# Reading a nanobody interface against a flavin reductase-like protein

Our starting design is a nanobody of 124 residues, and the prediction cannot settle on how it sits against its target, a protein with a flavin reductase-like domain. Every structure and outcome here is computed, with no binding measurement behind it.

The target sequence, possibly just one domain of the protein: MFQSLGAKTFILPTPVFLVGTYDHTGRPNIMTAAWGGICASQPPSIAVSIRKSRWTYNAILERKSFTINIPSRKLAAQSDFAGMHSGRDTDKFTALNLTPVPAEHVDAPGIAECPVIVELTLSHTLELGSHTQFIGEIMDVKVDSACMREDGLPDPALIDPLLFAPLVQEYWAISQFEARAFSAGHALTHSAVLG

The starting nanobody: DVQLVESGGGLVHPGGSLRLSCAASGRTSDTYYMGWFRQAPGKDREFVAAIRLRFGFTYYADSVQGRFTISRDNDKNSVYLQMNSLKPEDTAVYYCAAIPEGRYPSSPSYADYWGRGTQVTVSS

Modelled complex:
């Protein structure tokens, strides 16, 4: 039996993005956003939705540049703080003891303590009422070398990304490897043949 | 070993213009911001403008936005500050600074190198 929750913003999991921007003085800022994800492969693109009231909203429009930084679980408190406070009134890098790293391809700061830094150029905007969705073209993806496998691919377990659960307002972490994609379904093909 | 040498300061009437230059000698990396800070008597050094040498991105203090323009000439290892619509409040010693990338370009505490400064005076 299903219970209806009504029209709520509820899916699981959502990412936790720490959005990095510079203002016009070169001052770095961080803002937490959970309403986003990969939205296109060609060109490679990420969408992130941000309220117009946020300092980061204007920074993205002015500079056309931002980063998306993927925090590990150990940055949950910092991620929560960055989502609750305005960059207008607070230098969040200093307040959270985080280290800004200039991006190589865009005019925005990455966060040295995050295992993944994505560098983005603004390509599109879409007005969605309470939020504006920013579409960024991915110019580069950087992964902390300590989070790389020996085969040269990033290791999700070492990255240990922070996750968000909307509605219940909780942060979660990943559990464990489950199966290889584009492969696990083959076991069911064999079962169907025997059945 | 890098030395920064400012020039172009002077006395100007309100509403006038000056162009400051900063020439770098010695080996510098293009992985620096170069920029300008200023200090009025009895006050702390404050940020004016900076340019990211590798990409040409520019940054300005609120008080000078729209009036000052920073530019670079990488072939001459020089940066320039065009100062228009000058006000008495702009009176200060102007210092050139070099700040490594990876640091906050508008904070004087991160500068690796400073010039000696050049006086700008705006008065009737």

Numbering runs sequentially along each chain rather than by an antibody scheme. Each round mutates the template, meaning the best design so far.

## 1. Phe57 to Ile

Would you call Phe57 to Ile, in CDR2, a gain or a loss for binding? Seemingly a loss, by prediction. An aromatic ring gives way to a smaller, branched side chain, but neither version docks reliably, so contacts cannot tell us why. Phe57 stays.

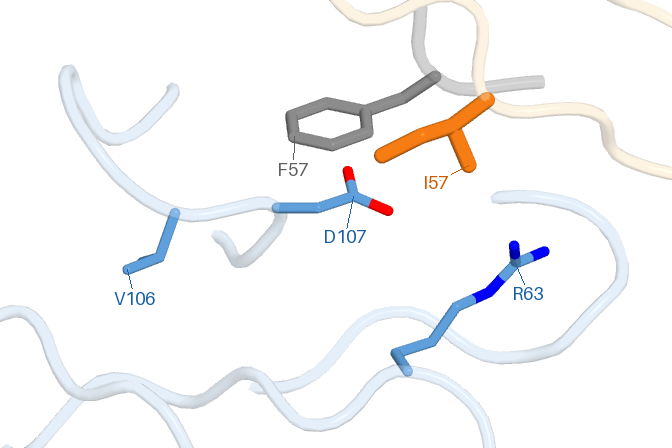
Phe57 to Ile near target Arg63, Val106 and Asp107, with the old side chain gray, the new one orange and target residues blue. Each close-up shows one of several predicted models, with close polar atoms joined by dashes; the text counts only contacts that most of the models share.

## 2. Glu101 to Pro

Does Glu101 to Pro, in CDR3, make this a weaker binder? Yes, it is predicted to be weaker. Proline removes a charge and restricts the backbone, though with both poses uncertain we cannot say whether either matters. Glu101 stays.

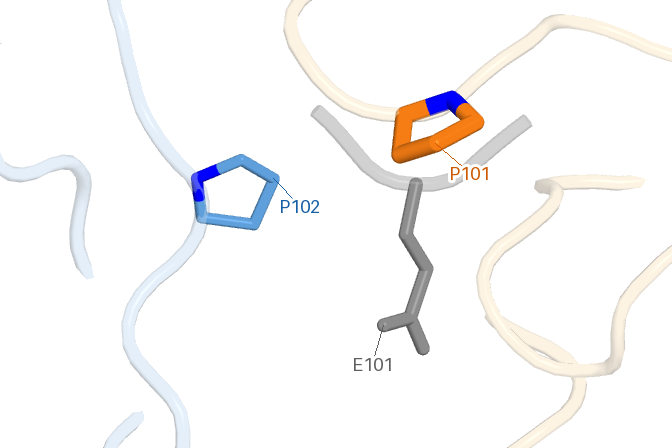
Glu101 to Pro, with target Pro102.

## 3. Ile99 to Leu

Following Ile99 to Leu, in CDR3, how does the binder compare with the template? It is predicted to bind far better, and becomes the new template. A definite pose now emerges, yet Leu99 makes no consistent contact with the target. The effect is presumably indirect: moving the side-chain branch away from the backbone may let CDR3 adopt a shape that fits.

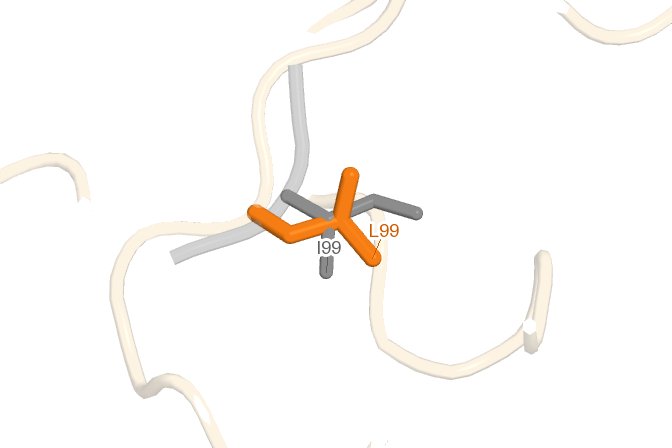
Ile99 to Leu, with no target residue close enough to draw.

## 4. Pro105 to Val

Is Pro105 to Val, in CDR3, a gain or a loss, in your view? A predicted gain, so we carry it forward. The proline rests against target Tyr22 and Gly26, whereas valine keeps only Gly26, and binder Ser106 loses its hydrogen bond to the backbone of target Thr25. These losses do not explain an improvement. Perhaps valine frees the loop backbone while remaining compact and nonpolar.

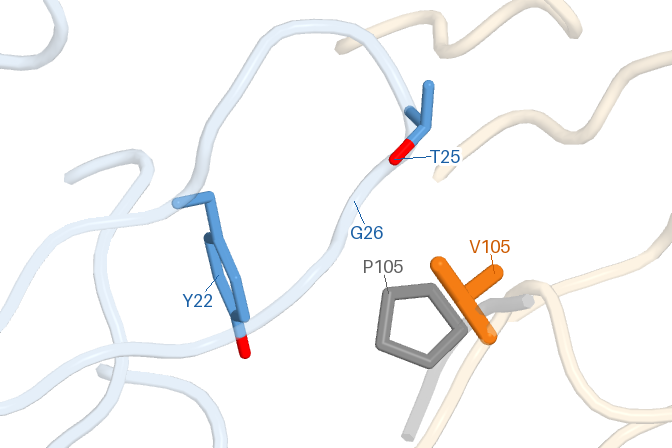
Pro105 to Val, with target Tyr22, Thr25 and Gly26.

## 5. Gly102 to Glu

Might Gly102 to Glu, in CDR3, weaken the binder? Yes, the prediction is much weaker binding. The glycine just grazes target Tyr22 and Pro102, and with glutamate the pose becomes uncertain. There may be little room for a side chain here, or the loop may need glycine's flexibility. We keep Gly102.

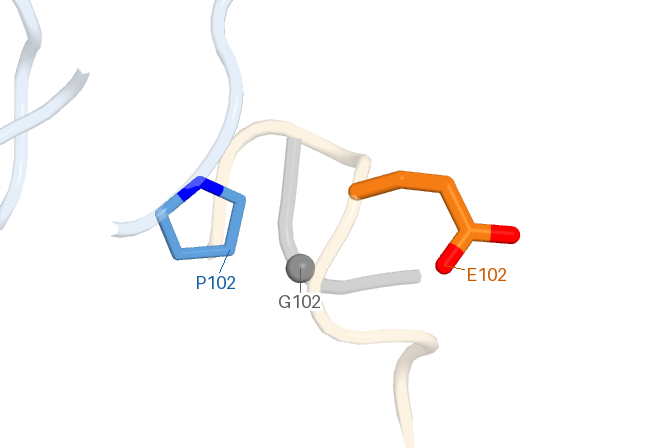
Gly102 to Glu, with target Pro102.

## 6. Arg52 to Ile

After Arg52 to Ile, in CDR2, how does binding compare? It is predicted to be far worse. Arginine hydrogen-bonds to the backbone of Ala103 in a target loop. Isoleucine's short hydrocarbon side chain cannot do that, and the variant finds no dependable pose, suggesting that the bond helps anchor CDR2. Arg52 remains.

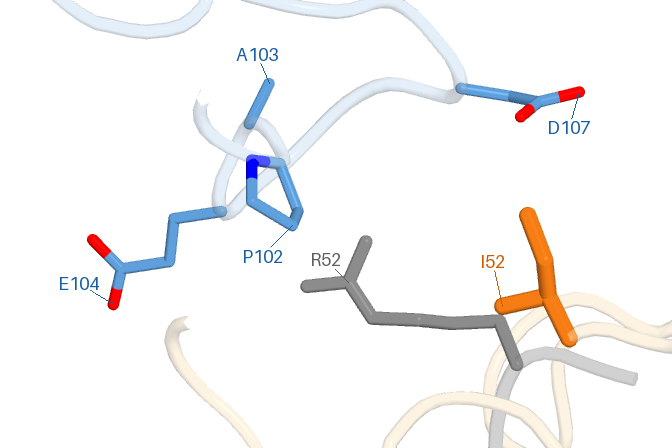
Arg52 to Ile, with target Pro102, Ala103, Glu104 and Asp107.

## 7. Ser106 to Thr

Would you judge Ser106 to Thr, in CDR3, a gain or a loss? A large loss, as modelled. Serine only brushes target Thr25, yet adding a methyl group leaves the docking unresolved. So light a contact explains little, although the extra branch may crowd the site or disturb the loop. We retain serine.

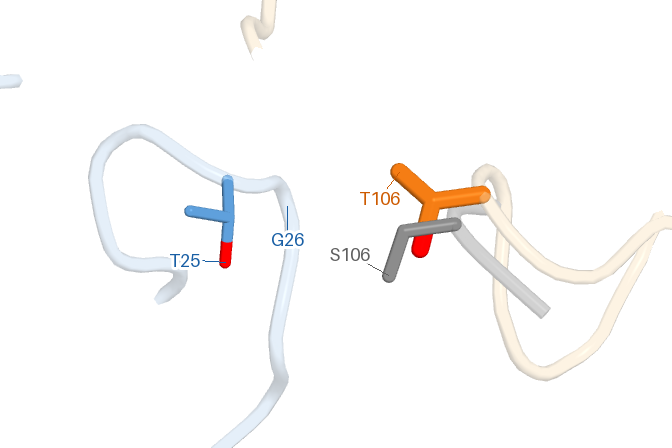
Ser106 to Thr, with target Thr25 and Gly26.

## 8. Ser106 to Arg

Does Ser106 to Arg give us a weaker binder? Yes, a far weaker one is predicted. Serine's slight touch on target Thr25 again gives way to an uncertain pose. Threonine and arginine differ in charge and shape, but both are larger than serine, so limited space is a plausible shared cause. The template is unchanged.

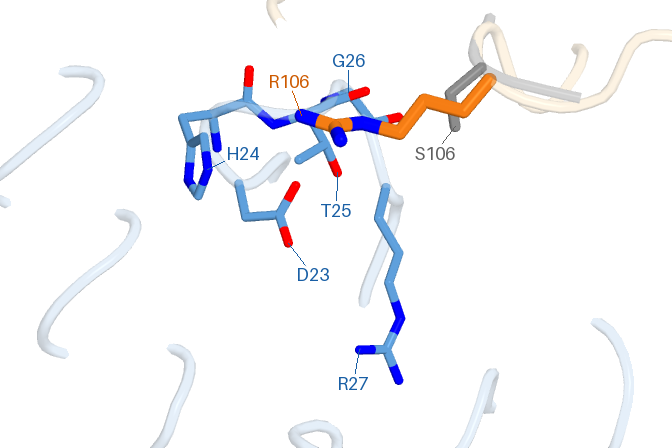
Ser106 to Arg, with the variant laid onto the earlier design's pose beside target residues Asp23 to Arg27.

## 9. Tyr32 to Asn and Arg103 to Gly

With Tyr32 to Asn in CDR1 and Arg103 to Gly in CDR3, how does the binder compare? Its computed binding is far worse. Tyrosine lies against target Pro102, which asparagine scarcely reaches. Arginine's packing on target Thr99 disappears, while the glycine backbone hydrogen-bonds to target Tyr22 and the backbone of target Pro100. The new bonds apparently do not repay the lost packing, but we cannot divide the blame between the mutations. Neither is kept.

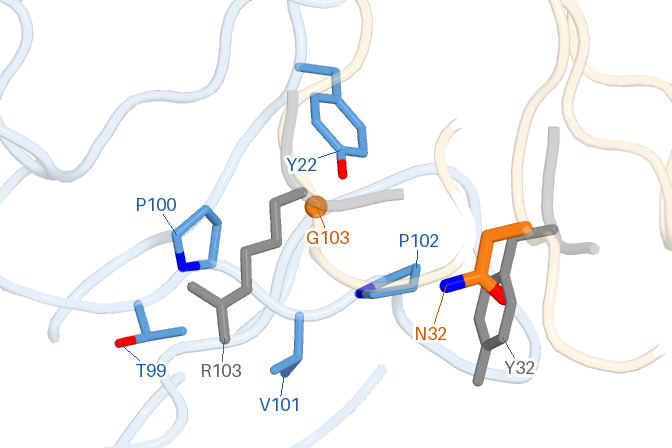
Tyr32 to Asn and Arg103 to Gly, with target Tyr22, Thr99, Pro100 and Pro102.

## 10. Gly102 to Thr and Arg103 to Pro

Are Gly102 to Thr and Arg103 to Pro, together in CDR3, a gain or a loss? The prediction is a heavy loss. Threonine only skims target Pro102, and glycine's light touch on target Tyr22 is gone. Proline packs against target Pro100 and Pro102 instead of Thr99, and binder Glu101 also meets that Pro102.

Elsewhere, binder Tyr32 leaves target Pro102, binder Tyr59 leaves target His24, and binder Tyr104 loses its hydrogen bond to target Asp91. The pair seems to buy local packing at the expense of the wider interface, and we discard it.

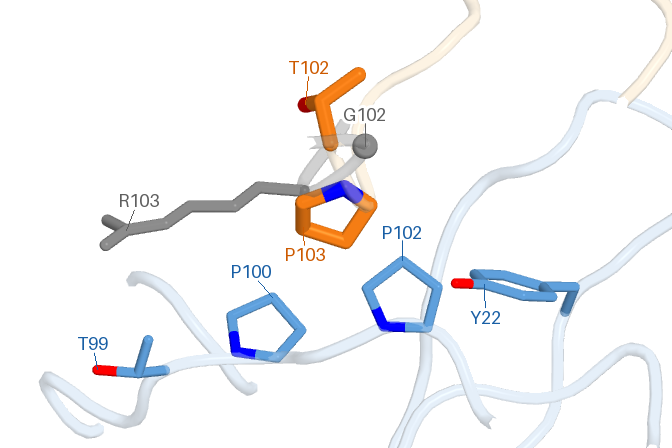
Gly102 to Thr and Arg103 to Pro, with target Tyr22, Thr99, Pro100 and Pro102.

## 11. Tyr104 to Phe

Is the binder weaker with Tyr104 to Phe, in CDR3? Yes, much weaker in the model. Tyrosine packs against target Pro28, Asp91 and Pro100, and hydrogen-bonds to target Asp91 and Thr94. Phenylalanine keeps the ring but lacks the hydroxyl, and no reliable pose survives. Since that is the only chemical difference, the hydroxyl's bonds probably hold the ring in place. Tyr104 stays.

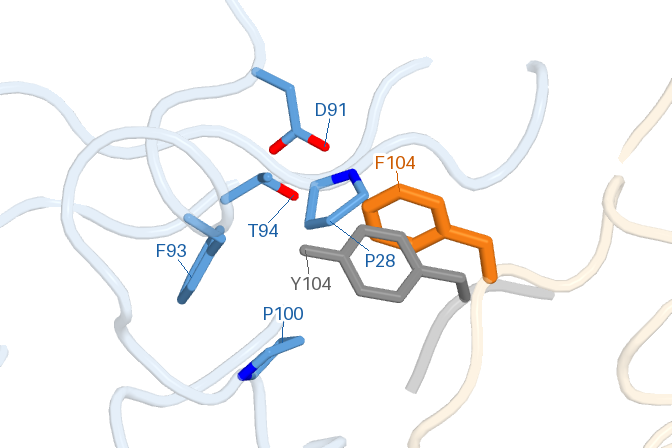
Tyr104 to Phe, with target Pro28, Asp91, Phe93, Thr94 and Pro100.

## 12. Gly102 to Asp and Arg103 to Asn

Following Gly102 to Asp and Arg103 to Asn, where does the binder stand against the template? It is expected to bind far worse. Glycine's faint contacts with target Tyr22 and Pro102, and arginine's packing on target Thr99, give way to an unsettled pose. Losing glycine could be enough, as round 5 suggests, but this pair cannot establish that. We adopt neither.

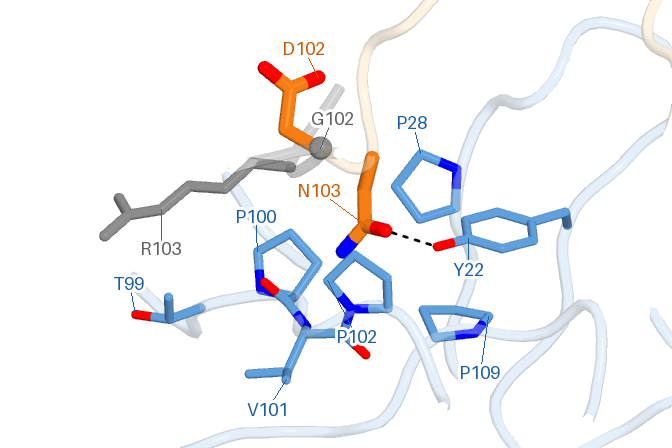
Gly102 to Asp and Arg103 to Asn, with target Tyr22, Thr99, Pro100 and Pro102.

## 13. Tyr32 to Met and Phe55 to Leu

What of Tyr32 to Met in CDR1 with Phe55 to Leu in CDR2: gain or loss? A gain, by prediction, and both enter the template. Methionine preserves tyrosine's packing on target Pro102, as suits a flexible, nonpolar side chain beside a proline ring. Leucine only grazes target Glu104, which phenylalanine packs against. The contacts offer no clear reason for the improvement, and neither mutation can take the credit alone.

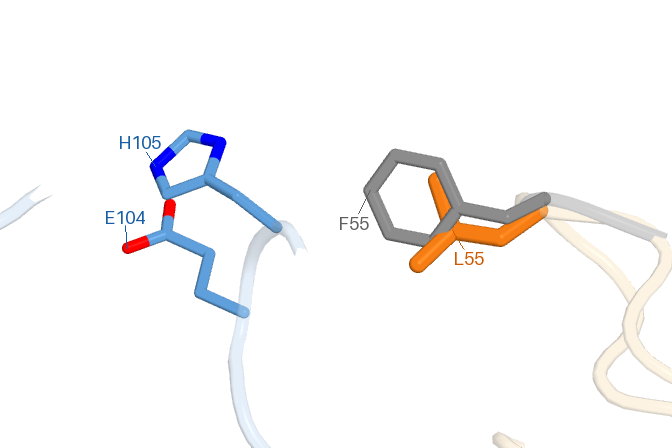
Phe55 to Leu, with target Glu104 and His105.

## 14. Val105 to Tyr

Would Val105 to Tyr, in CDR3, make a weaker binder? Yes, predicted binding falls sharply. Valine sits against target Gly26, whereas the tyrosine variant has no trustworthy pose. Both proline and valine fit here, so the large ring probably exceeds the available space. Val105 remains.

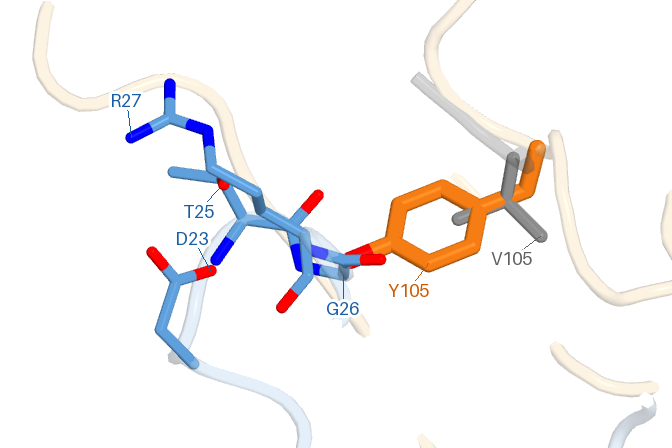
Val105 to Tyr, with the variant laid onto the earlier design's pose beside target Asp23, Thr25, Gly26 and Arg27.

## 15. Gly102 to Leu

After Gly102 to Leu, how does the binder compare with the template? It is predicted to bind far worse. Where glycine grazes target Tyr22 and Pro102, leucine packs against target Tyr22 and Gly26. However, binder Arg103 shifts from target Thr99 to Pro100, binder Tyr104 loses its packing on that proline, and binder Tyr59 loses target His24. Making room for a side chain seems to displace the neighbours. We keep glycine.

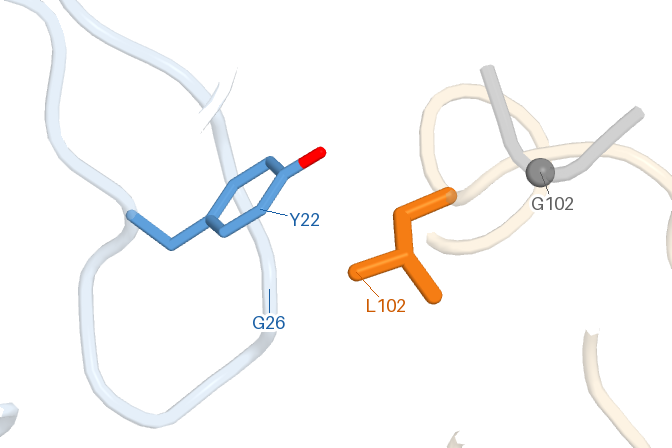
Gly102 to Leu, with the old binder laid onto the new pose beside target Tyr22 and Gly26.

## What the target wants

The best design comes from round 13 and carries Tyr32 to Met, Phe55 to Leu, Ile99 to Leu and Pro105 to Val. It has a confidently modelled interface and is predicted to bind far better than the start.

Its sequence: DVQLVESGGGLVHPGGSLRLSCAASGRTSDTMYMGWFRQAPGKDREFVAAIRLRLGFTYYADSVQGRFTISRDNDKNSVYLQMNSLKPEDTAVYYCAALPEGRYVSSPSYADYWGRGTQVTVSS

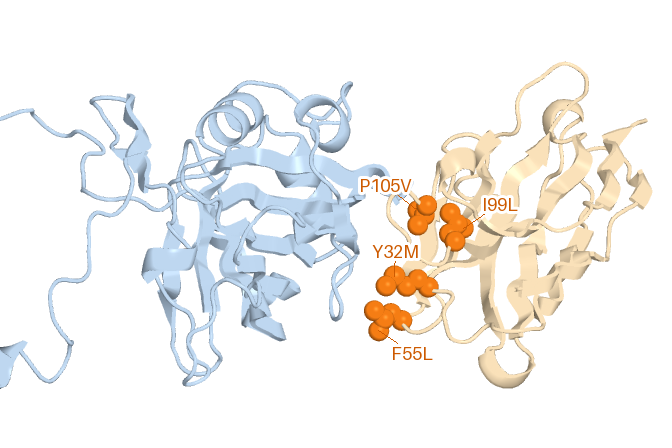
The final complex, with the target pale blue, the binder pale orange and side chains that differ from the start as orange spheres.

In CDR3, the predictions favor Tyr104, whose ring meets the target's strand residues Pro28 and Pro100 while its hydroxyl bonds to target Asp91 and Thr94. Beside it, they favor a compact valine at 105 against target Gly26, glycine at 102, serine at 106 and leucine at 99, apparently for loop shape. Binder Arg103 packs against target Thr99, though it is never mutated alone. In CDR1, Met32 and Tyr33 supply nonpolar surface against target Pro102.

In CDR2, the predictions favor Arg52 for its hydrogen bond to the backbone of target Ala103, and the ring of Phe57 lies against target Val106 and Asp107. Other contacts go untested. Binder Tyr59 spans target His24 to Gly26 and Arg63 and hydrogen-bonds to target Asp107, while the backbone of binder Thr58 bonds to target Arg63. From the framework, Phe47 meets target Thr25, and Asp62 and the Tyr60 backbone bond to target His24.

The predictions argue against enlarging binder positions 102 or 106, placing a bulky ring at 105, or removing the hydrogen-bonding groups at 52 and 104. They favor preserving the fit of the whole interface over adding local contacts that disturb it.